# A minibinder for Helicobacter GrpE

A tyrosine on a helix of Helicobacter GrpE, the nucleotide exchange factor for the chaperone DnaK, marks the site considered here. Nonpolar side chains accompany it, and an arginine contributes from a loop. All structures and binding effects below come from computation and would have to be confirmed by experiment.

Target sequence: MQAYELFLTLPPNLKQGLSNLFSENDPLAFLAIGTQGKNIEMLWDYTNNALKENKEGAQILVEIFYSLFGYYAKATPYKLDPLEVGQPYNPTKHQRHHSSLNASGNITQVLLRGYLHARNGEVKRQSIIKL

Starting binder: MLKMSKPFQRIVERFLRFLDRHQDSNPAVGRLARDYREPLEAALASGKISRAGLESFLDQVANTDFDDDLTEDDFDVLAAAYVAAHVVLSE

Structure prediction before any mutation:
């Protein structure tokens, strides 16, 4: 699903929080702005905050982020964290969501993938997970 | 041939300036310039661009490993050009 189409479906309060960056009137401008590195960072942070506050539509933001990151990753050295459910928690790469039942152990759910530099492994954003 | 919207033309103009900045000092950018400068300049002049040319461009960007001497602004230019080509090909 295209990130622009998902953006149009956002609940108004979430869409309004992005209105100073994104326009509803130009899909190409939306995608070009949304694939800039600072805006990728801001969108990840905005999405994580929506997940922390359990906001309606937070999952739509997650899908918008993955869609935009897919383009960004093709033209840059950054990649999504390739983690899978069942892998051990790694506090360098992962951040526990506050709803986690356990303080350690194996990942039971991935709420939002972080991303990192593929060549040197530098973590730009930790994946948000449940333990 | 595909028509170029004004936003797409502006993205191509930024990309051509990126080529000018790096083509002599960065081998990966030099390769992009050798293959794509003239077709993109012709596309701006005519307002139209070939589908095959865009497909080739997408493939080359996706398969190029750009080194660490490029800035975040440079990667923003590359990402915008990549996504614009992808969008135009999807229409």
């Amino acid at each position: 699903m295209q990130a622009y189409e998902l953006f149009l479906t956002l609940p108004p309060n979430l869409k309004q929080g992005l209105s100073n960056l994104f326009s509803e009137n130009d899909p190409l401008a939306f995608l070009a702005i949304g694939t800039q590195g600072k805006n990728i960072e801001m969108l990840w942070d905005y999405t994580n905050n929506a997940l922390k506050e359990n906001k309606e539509g937070a999952q739509i933001l997650v899908e918008i982020f993955y869609s935009l990151f897919g383009y960004y990753a093709k033209a840059t050295p950054y990649k999504l964290d390739p983690l899978e459910v069942g892998q051990p928690y790694n506090p360098t790469k992962h951040q526990r969501h506050h709803s986690s039942l356990n303080a350690s152990g194996n990942i039971t759910q991935v709420l939002l993938r972080g991303y990192l530099h593929a060549r040197n492994g530098e973590v730009k954003r930790q994946s948000i997970i449940k333990l | 041939m595909l028509k170029m919207s004004k936003p797409f033309q502006r993205i191509v103009e930024r990309f051509l300036r990126f080529l000018d900045r790096h083509q002599d000092s960065n081998p990966a950018v030099g390769r992009l310039a050798r293959d794509y400068r003239e077709p993109l300049e012709a596309a701006l002049a005519s307002g139209k661009i070939s589908r095959a040319g865009l497909e080739s461009f997408l493939d080359q960007v996706a398969n190029t490993d750009f080194d660490d001497d490029l800035t975040e602004d440079d990667f923003d230019v590359l990402a915008a050009a990549y996504v614009a080509a992808h969008v135009v090909l999807s229409e």

The tyrosine is target Tyr71, and Tyr82, Val83 and His86 of the binder's fourth helix rest against it. The arginine, target Arg119, pairs with binder Asp65. Each mutant of this 91-residue binder is made from the best design so far, called the parent, and is compared with it.

Mutant 1. If you make A62P and A79V in this binder, predicted binding to the target goes up. In a binder loop, Pro62 rests against target Lys74, which alanine only grazes. On helix 4, Val79 turns marginal contacts with target Thr35 and Tyr72 into close packing, and binder Leu78 also settles against target Ala75. The added nonpolar bulk probably fills spare room, though the credit cannot be divided between the substitutions. Both are carried forward.

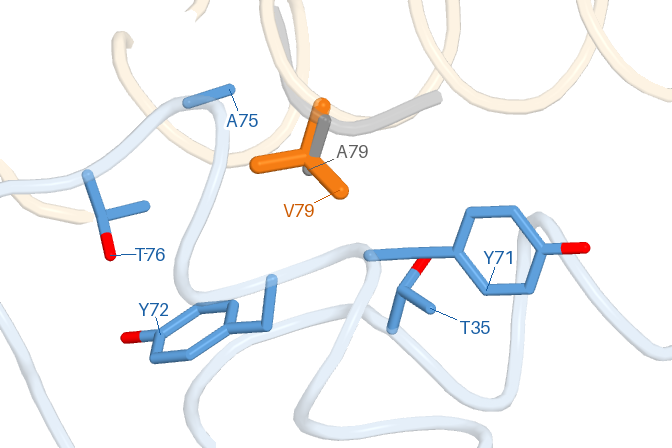
A79V near target Thr35, Tyr72 and Ala75, with the old side chain in gray, the new one in orange and target residues in blue. Dashes in these pictures mark polar contacts in a single prediction; the text goes by what most predictions agree on, which may be fewer bonds.

Mutant 2. Introduced into the parent, V61R and E72H give a predicted affinity that is severely compromised. Val61 of helix 3 lies against target Ala75, whereas arginine finds no stable partner, and binder Leu78 loses Ala75 too. On helix 4, His72 removes a negative charge near target Glu41 and meets target Tyr78. That exchange looks benign, so suspicion falls on the lost packing, although neither substitution is tested alone. The parent is retained.

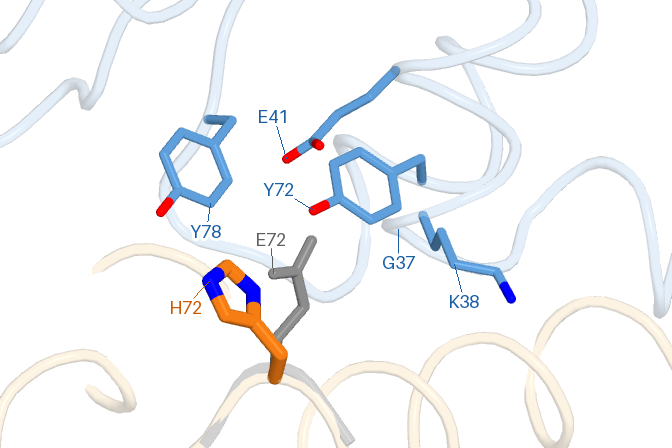
E72H among target Gly37, Lys38, Glu41, Tyr72 and Tyr78.

Mutant 3. The V87F mutant is expected to gain affinity for the target. Val87 of helix 4 reaches only target Leu28, while phenylalanine extends across Met1, Pro27, Leu28 and Leu31. These residues offer a hydrophobic surface, which a broad ring plausibly covers better than a short, branched side chain. Phe87 joins Pro62 and Val79 in the parent.

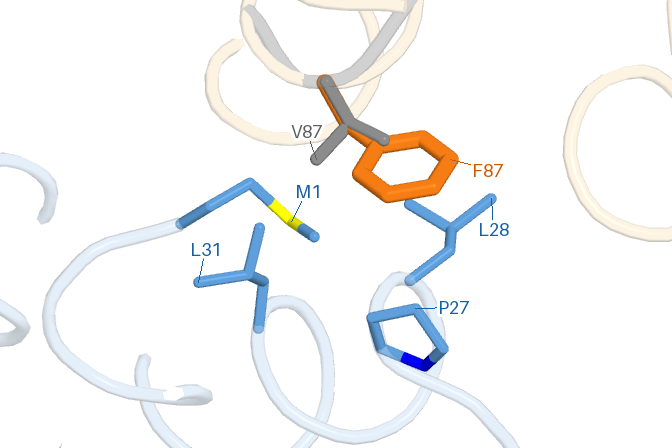
V87F beside target Met1, Pro27, Leu28 and Leu31.

Mutant 4. If you make V79T, computed binding stays about where it is. Threonine has nearly the shape of valine, with a hydroxyl in place of a methyl group, and it sits against the same target residues, Thr35 and Tyr72. Binder Val83 loses its contact with Thr35 at no evident cost. Shape may count for more than strict hydrophobicity at position 79. The parent keeps valine.

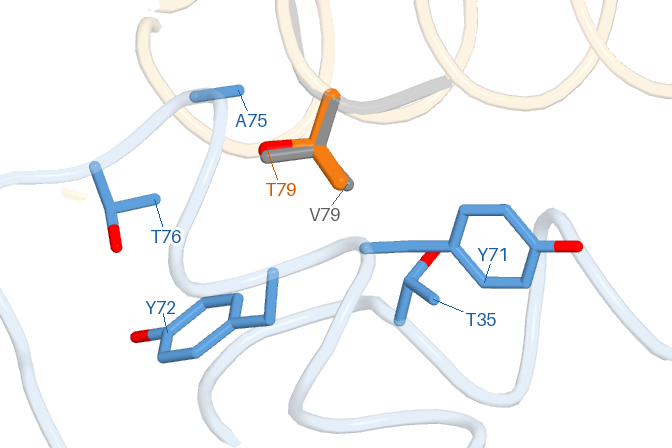
V79T with target Thr35, Tyr71, Tyr72, Ala75 and Thr76.

Mutant 5. Introduced together, D65A and V83Q leave the modelled affinity greatly reduced. Alanine in the binder loop cannot form the salt bridge that Asp65 makes with target Arg119. On helix 4, Gln83 still meets target Leu31 and Tyr71 but gives up Thr35, and it brings a polar amide into largely nonpolar surroundings. Either change could be costly, and the pair does not distinguish them. Neither is kept.

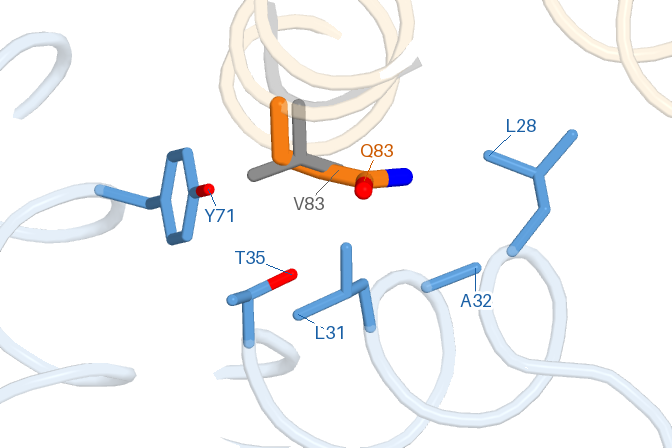
V83Q among target Leu28, Leu31, Ala32, Thr35 and Tyr71.

Mutant 6. The mutant bearing I11L and F75L is predicted to lose affinity. On helix 1, Leu11 touches target Leu28 just as isoleucine does. On helix 4, Phe75 spans target Thr76 and Pro77, but leucine reaches only the threonine. Aromatic rings often stack well on proline, so this is a plausible source of the loss, although the altered branching at position 11 may contribute. The parent stands.

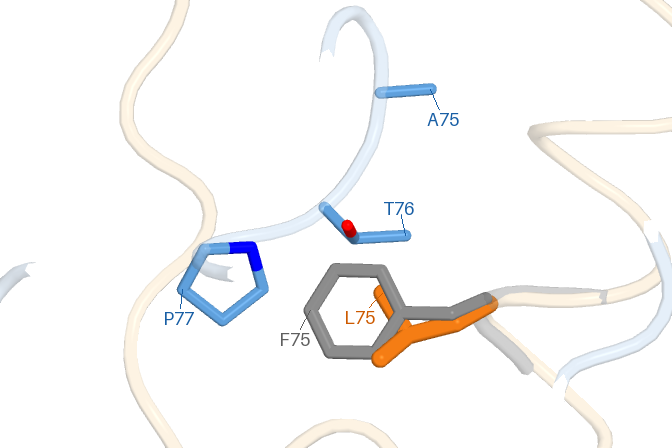
F75L next to target Ala75, Thr76 and Pro77.

Mutant 7. If you make D76N and F87H, predicted binding holds roughly steady. Like aspartate, Asn76 on helix 4 lies against target Gln36 and hydrogen-bonds to the backbone of Gly37, which suggests that the charge is dispensable. Binder His87 keeps target Leu28 and Leu31 but releases Met1 and Pro27, so a ring over the leucines may suffice. Elsewhere, binder Val79 gains target Ala75 and binder Val83 loses target Thr35. Offsetting effects cannot be excluded, and neither substitution is adopted.

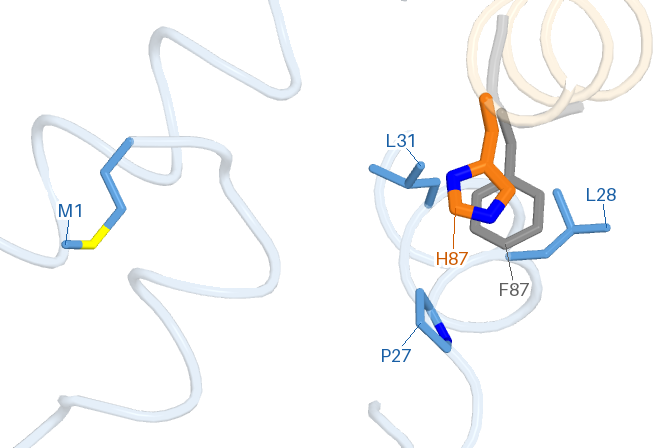
F87H beside target Met1, Pro27, Leu28 and Leu31.

Mutant 8. Introduced into the parent, E72N gives a computed affinity that is essentially conserved. Binder Glu72 lies near the similarly charged target Glu41, and the neutral asparagine ends that pairing while only brushing target Tyr78. The repulsion may be weak, as it often is where water screens the charges, leaving little to gain from its removal. Glu72 remains.

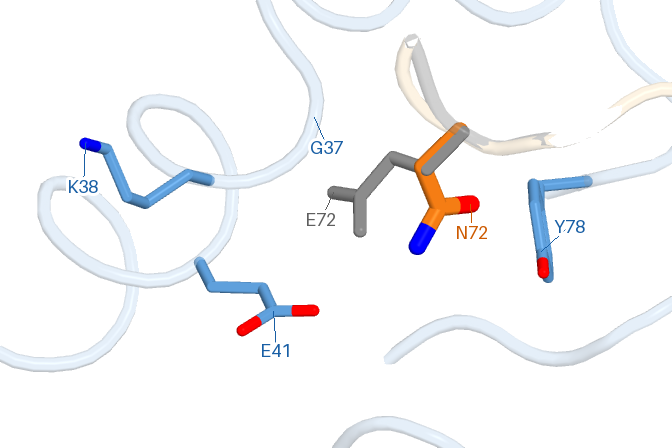
E72N near target Gly37, Lys38, Glu41 and Tyr78.

Mutant 9. With Y82W and A84N, both on helix 4, the binder is expected to lose much of its affinity. Trp82 keeps the tyrosine's partners, target Tyr71 and Lys74, and Asn84 skims target Leu28 as alanine does, so local contacts do not explain the result. Farther away, binder Ile11, Leu78 and Phe87 part from target Leu28, Ala75 and Pro27, respectively. One or both larger side chains may shift the way the binder sits. The pair is discarded.

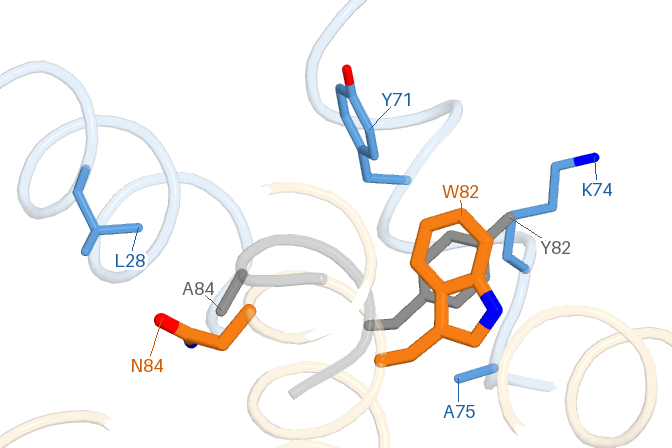
Y82W and A84N with target Leu28, Tyr71, Lys74 and Ala75.

Mutant 10. If you make D76Q, modelled binding goes down sharply. Glutamine still touches target Gln36, but the hydrogen bond to the Gly37 backbone disappears. Binder Ile11 also loses target Leu28, and binder Phe87 loses target Leu31. Asparagine preserves the bond in mutant 7 with the same amide group, so the likely fault is glutamine's extra methylene: a backbone partner has little freedom to follow a longer side chain. Asp76 stays.

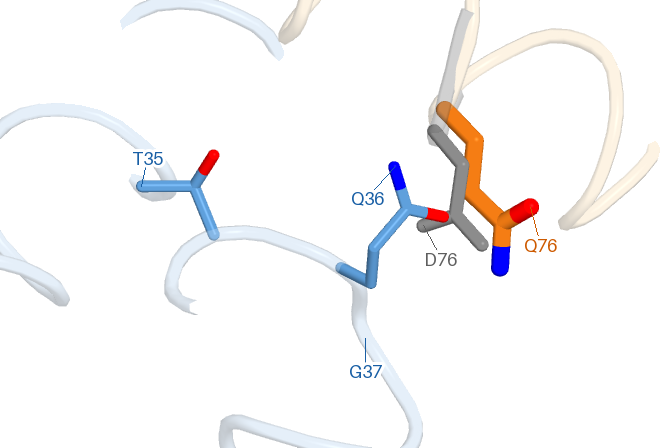
D76Q alongside target Thr35, Gln36 and Gly37.

Mutant 11. Introduced alone, F75A compromises the predicted affinity. Removing the ring takes away the packing against target Thr76 and Pro77, and the remaining methyl group makes no lasting contact. Binder Val83 also slips from target Thr35. This single substitution supports the inference from mutant 6 that the target loop is best met by a large, flat side chain. The parent keeps Phe75.

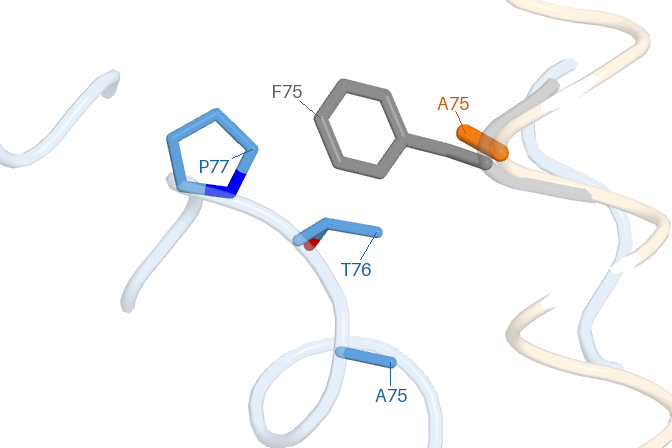
F75A next to target Ala75, Thr76 and Pro77.

Mutant 12. The I11M mutant is computed to lose affinity for the target. Ile11 gives helix 1 a hold on target Leu28, which methionine does not maintain, and a new contact between binder Val79 and target Ala75 fails to compensate. Both side chains are hydrophobic, so the difference may lie in isoleucine's compact, less flexible shape. Ile11 is retained.

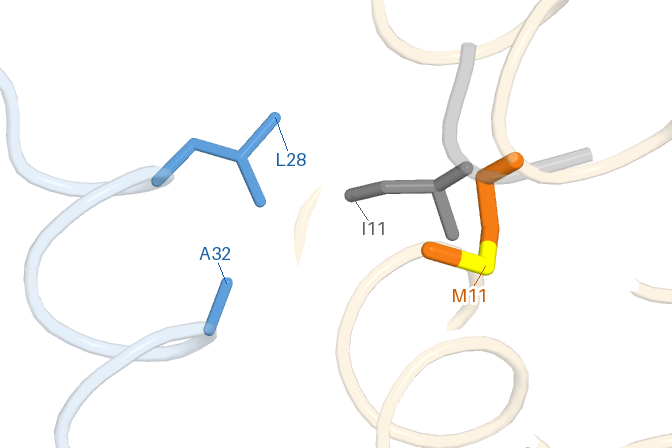
I11M near target Leu28 and Ala32.

Mutant 13. If you make F66Y and Y82H, predicted binding falls steeply. Phe66, in a binder loop, has a backbone hydrogen bond with target Arg119, whereas Tyr66 has no persistent contact, perhaps because the loop moves. Binder His82 keeps target Lys74 but loses Tyr71, and both Val61 and Leu78 of the binder come away from target Ala75. The smaller, more polar ring may fit poorly here, but its effect cannot be separated from that of F66Y. The parent is unchanged.

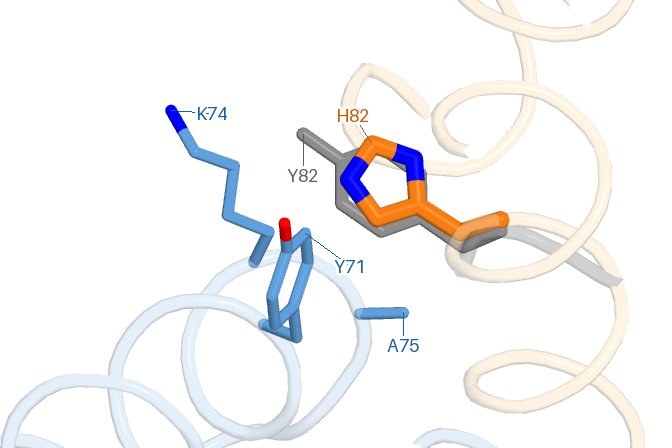
Y82H with target Tyr71, Lys74 and Ala75.

Mutant 14. Placed in the parent, P62N leaves the modelled affinity about the same. Asparagine makes only glancing contact with target Lys74, where proline fits closely. Binder Phe66 picks up target Ala75, while the salt bridge from binder Asp65 to target Arg119 lapses. Neither the proline nor that bridge appears indispensable, although the new contact may offset their loss. Pro62 is kept.

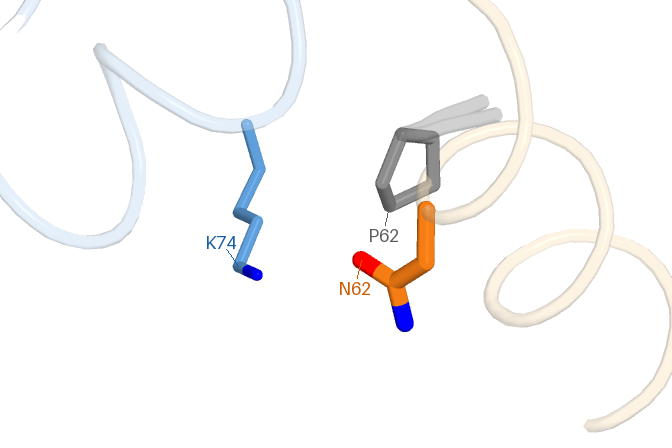
P62N beside target Lys74.

Mutant 15. The mutant combining P62S and F87V is predicted to lose a great deal of affinity. Binder Ser62 scarcely reaches target Lys74, and Val87 retreats to target Leu28, giving up Met1, Pro27 and Leu31. The second substitution reverses the gain of mutant 3 and so probably accounts for part of the drop. Serine may add to it, even though asparagine is tolerated at that position. Both are dropped.

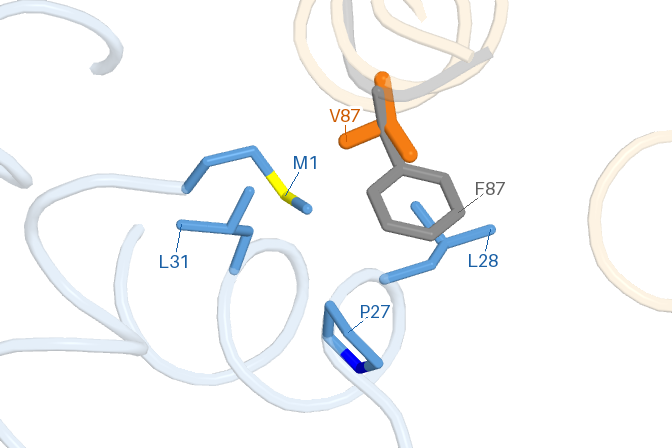
F87V beside target Met1, Pro27, Leu28 and Leu31.

Mutant 16. If you make V61D and D68S, computed binding goes far down. Binder Asp61 abandons valine's contact with target Ala75 and only grazes Lys74, while Ser68 in the binder loop forfeits the salt bridge from Asp68 to target Arg119. Binder Pro62 gains contact with Ala75 without rescuing the mutant. As in mutant 2, a charge at position 61 accompanies a large loss, but again a second substitution may share the blame. The parent stands.

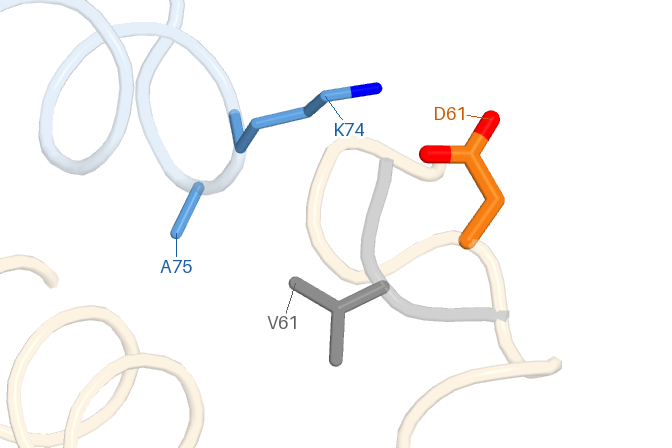
V61D near target Lys74 and Ala75.

Mutant 17. Introduced into the binder, L78S gives a predicted affinity that is badly weakened. Leu78 of helix 4 lies against target Ala75, which the short, polar serine hardly reaches. Binder Val79 gains contact with that alanine but is evidently no replacement. Leucine probably helps shield this nonpolar spot from water, and it also favors a helix more than serine does. Leu78 remains.

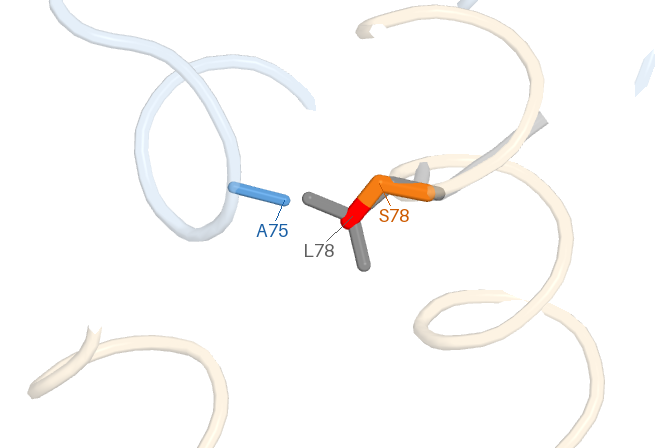
L78S next to target Ala75.

Mutant 18. The V61I mutant is expected to keep roughly the affinity of the parent. Isoleucine meets target Ala75 as valine does, and its extra carbon finds no new partner. Set beside the arginine and aspartate mutants, this suggests that binder position 61 suits a branched nonpolar side chain, with some latitude in size. The parent keeps valine.

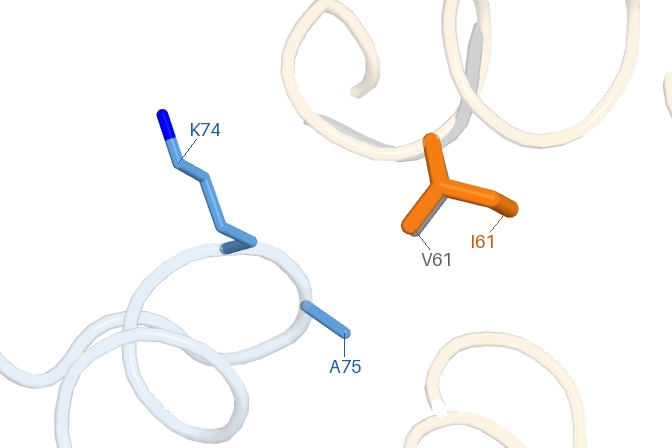
V61I near target Lys74 and Ala75.

The best design overall is mutant 3, which carries A62P, A79V and V87F. Its predicted binding is far better than that of the starting binder, and its interface is modelled with confidence.

Final binder: MLKMSKPFQRIVERFLRFLDRHQDSNPAVGRLARDYREPLEAALASGKISRAGLESFLDQVPNTDFDDDLTEDDFDVLVAAYVAAHFVLSE

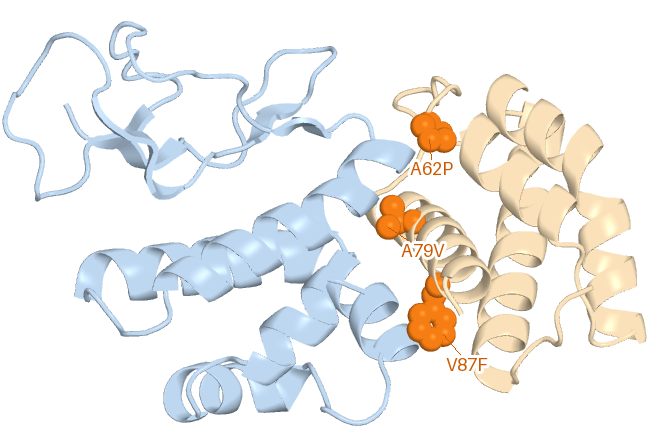
The final complex, with the target in pale blue, the binder in pale orange and the side chains changed by A62P, A79V and V87F as orange spheres.

The predictions favor a binder that presents a mostly nonpolar face of helix 4 to this target. Position 87 does best with a ring over target Leu28 and Leu31, and position 75 with phenylalanine against target Thr76 and Pro77. Between them, position 79 takes a small branched residue, valine or threonine, against target Thr35 and Tyr72. Binder Leu78 and a valine or isoleucine at 61 cover target Ala75, while binder Ile11 holds target Leu28. Binder Tyr82 and Val83 are best left against target Tyr71, although that evidence comes from paired substitutions.

Among polar contacts, the predictions favor a short side chain at binder position 76, aspartate or apparently asparagine, that can hydrogen-bond to the target backbone at Gly37. With less certainty, they favor keeping the binder loop of Asp65, Phe66 and Asp68 beside target Arg119. Binder positions 62 and 72 both tolerate asparagine. The changes to avoid are lengthening residue 76, trimming the large side chains at 75, 78 and 87, placing methionine at 11 and, probably, bringing a charge to 61 or a polar group to 83.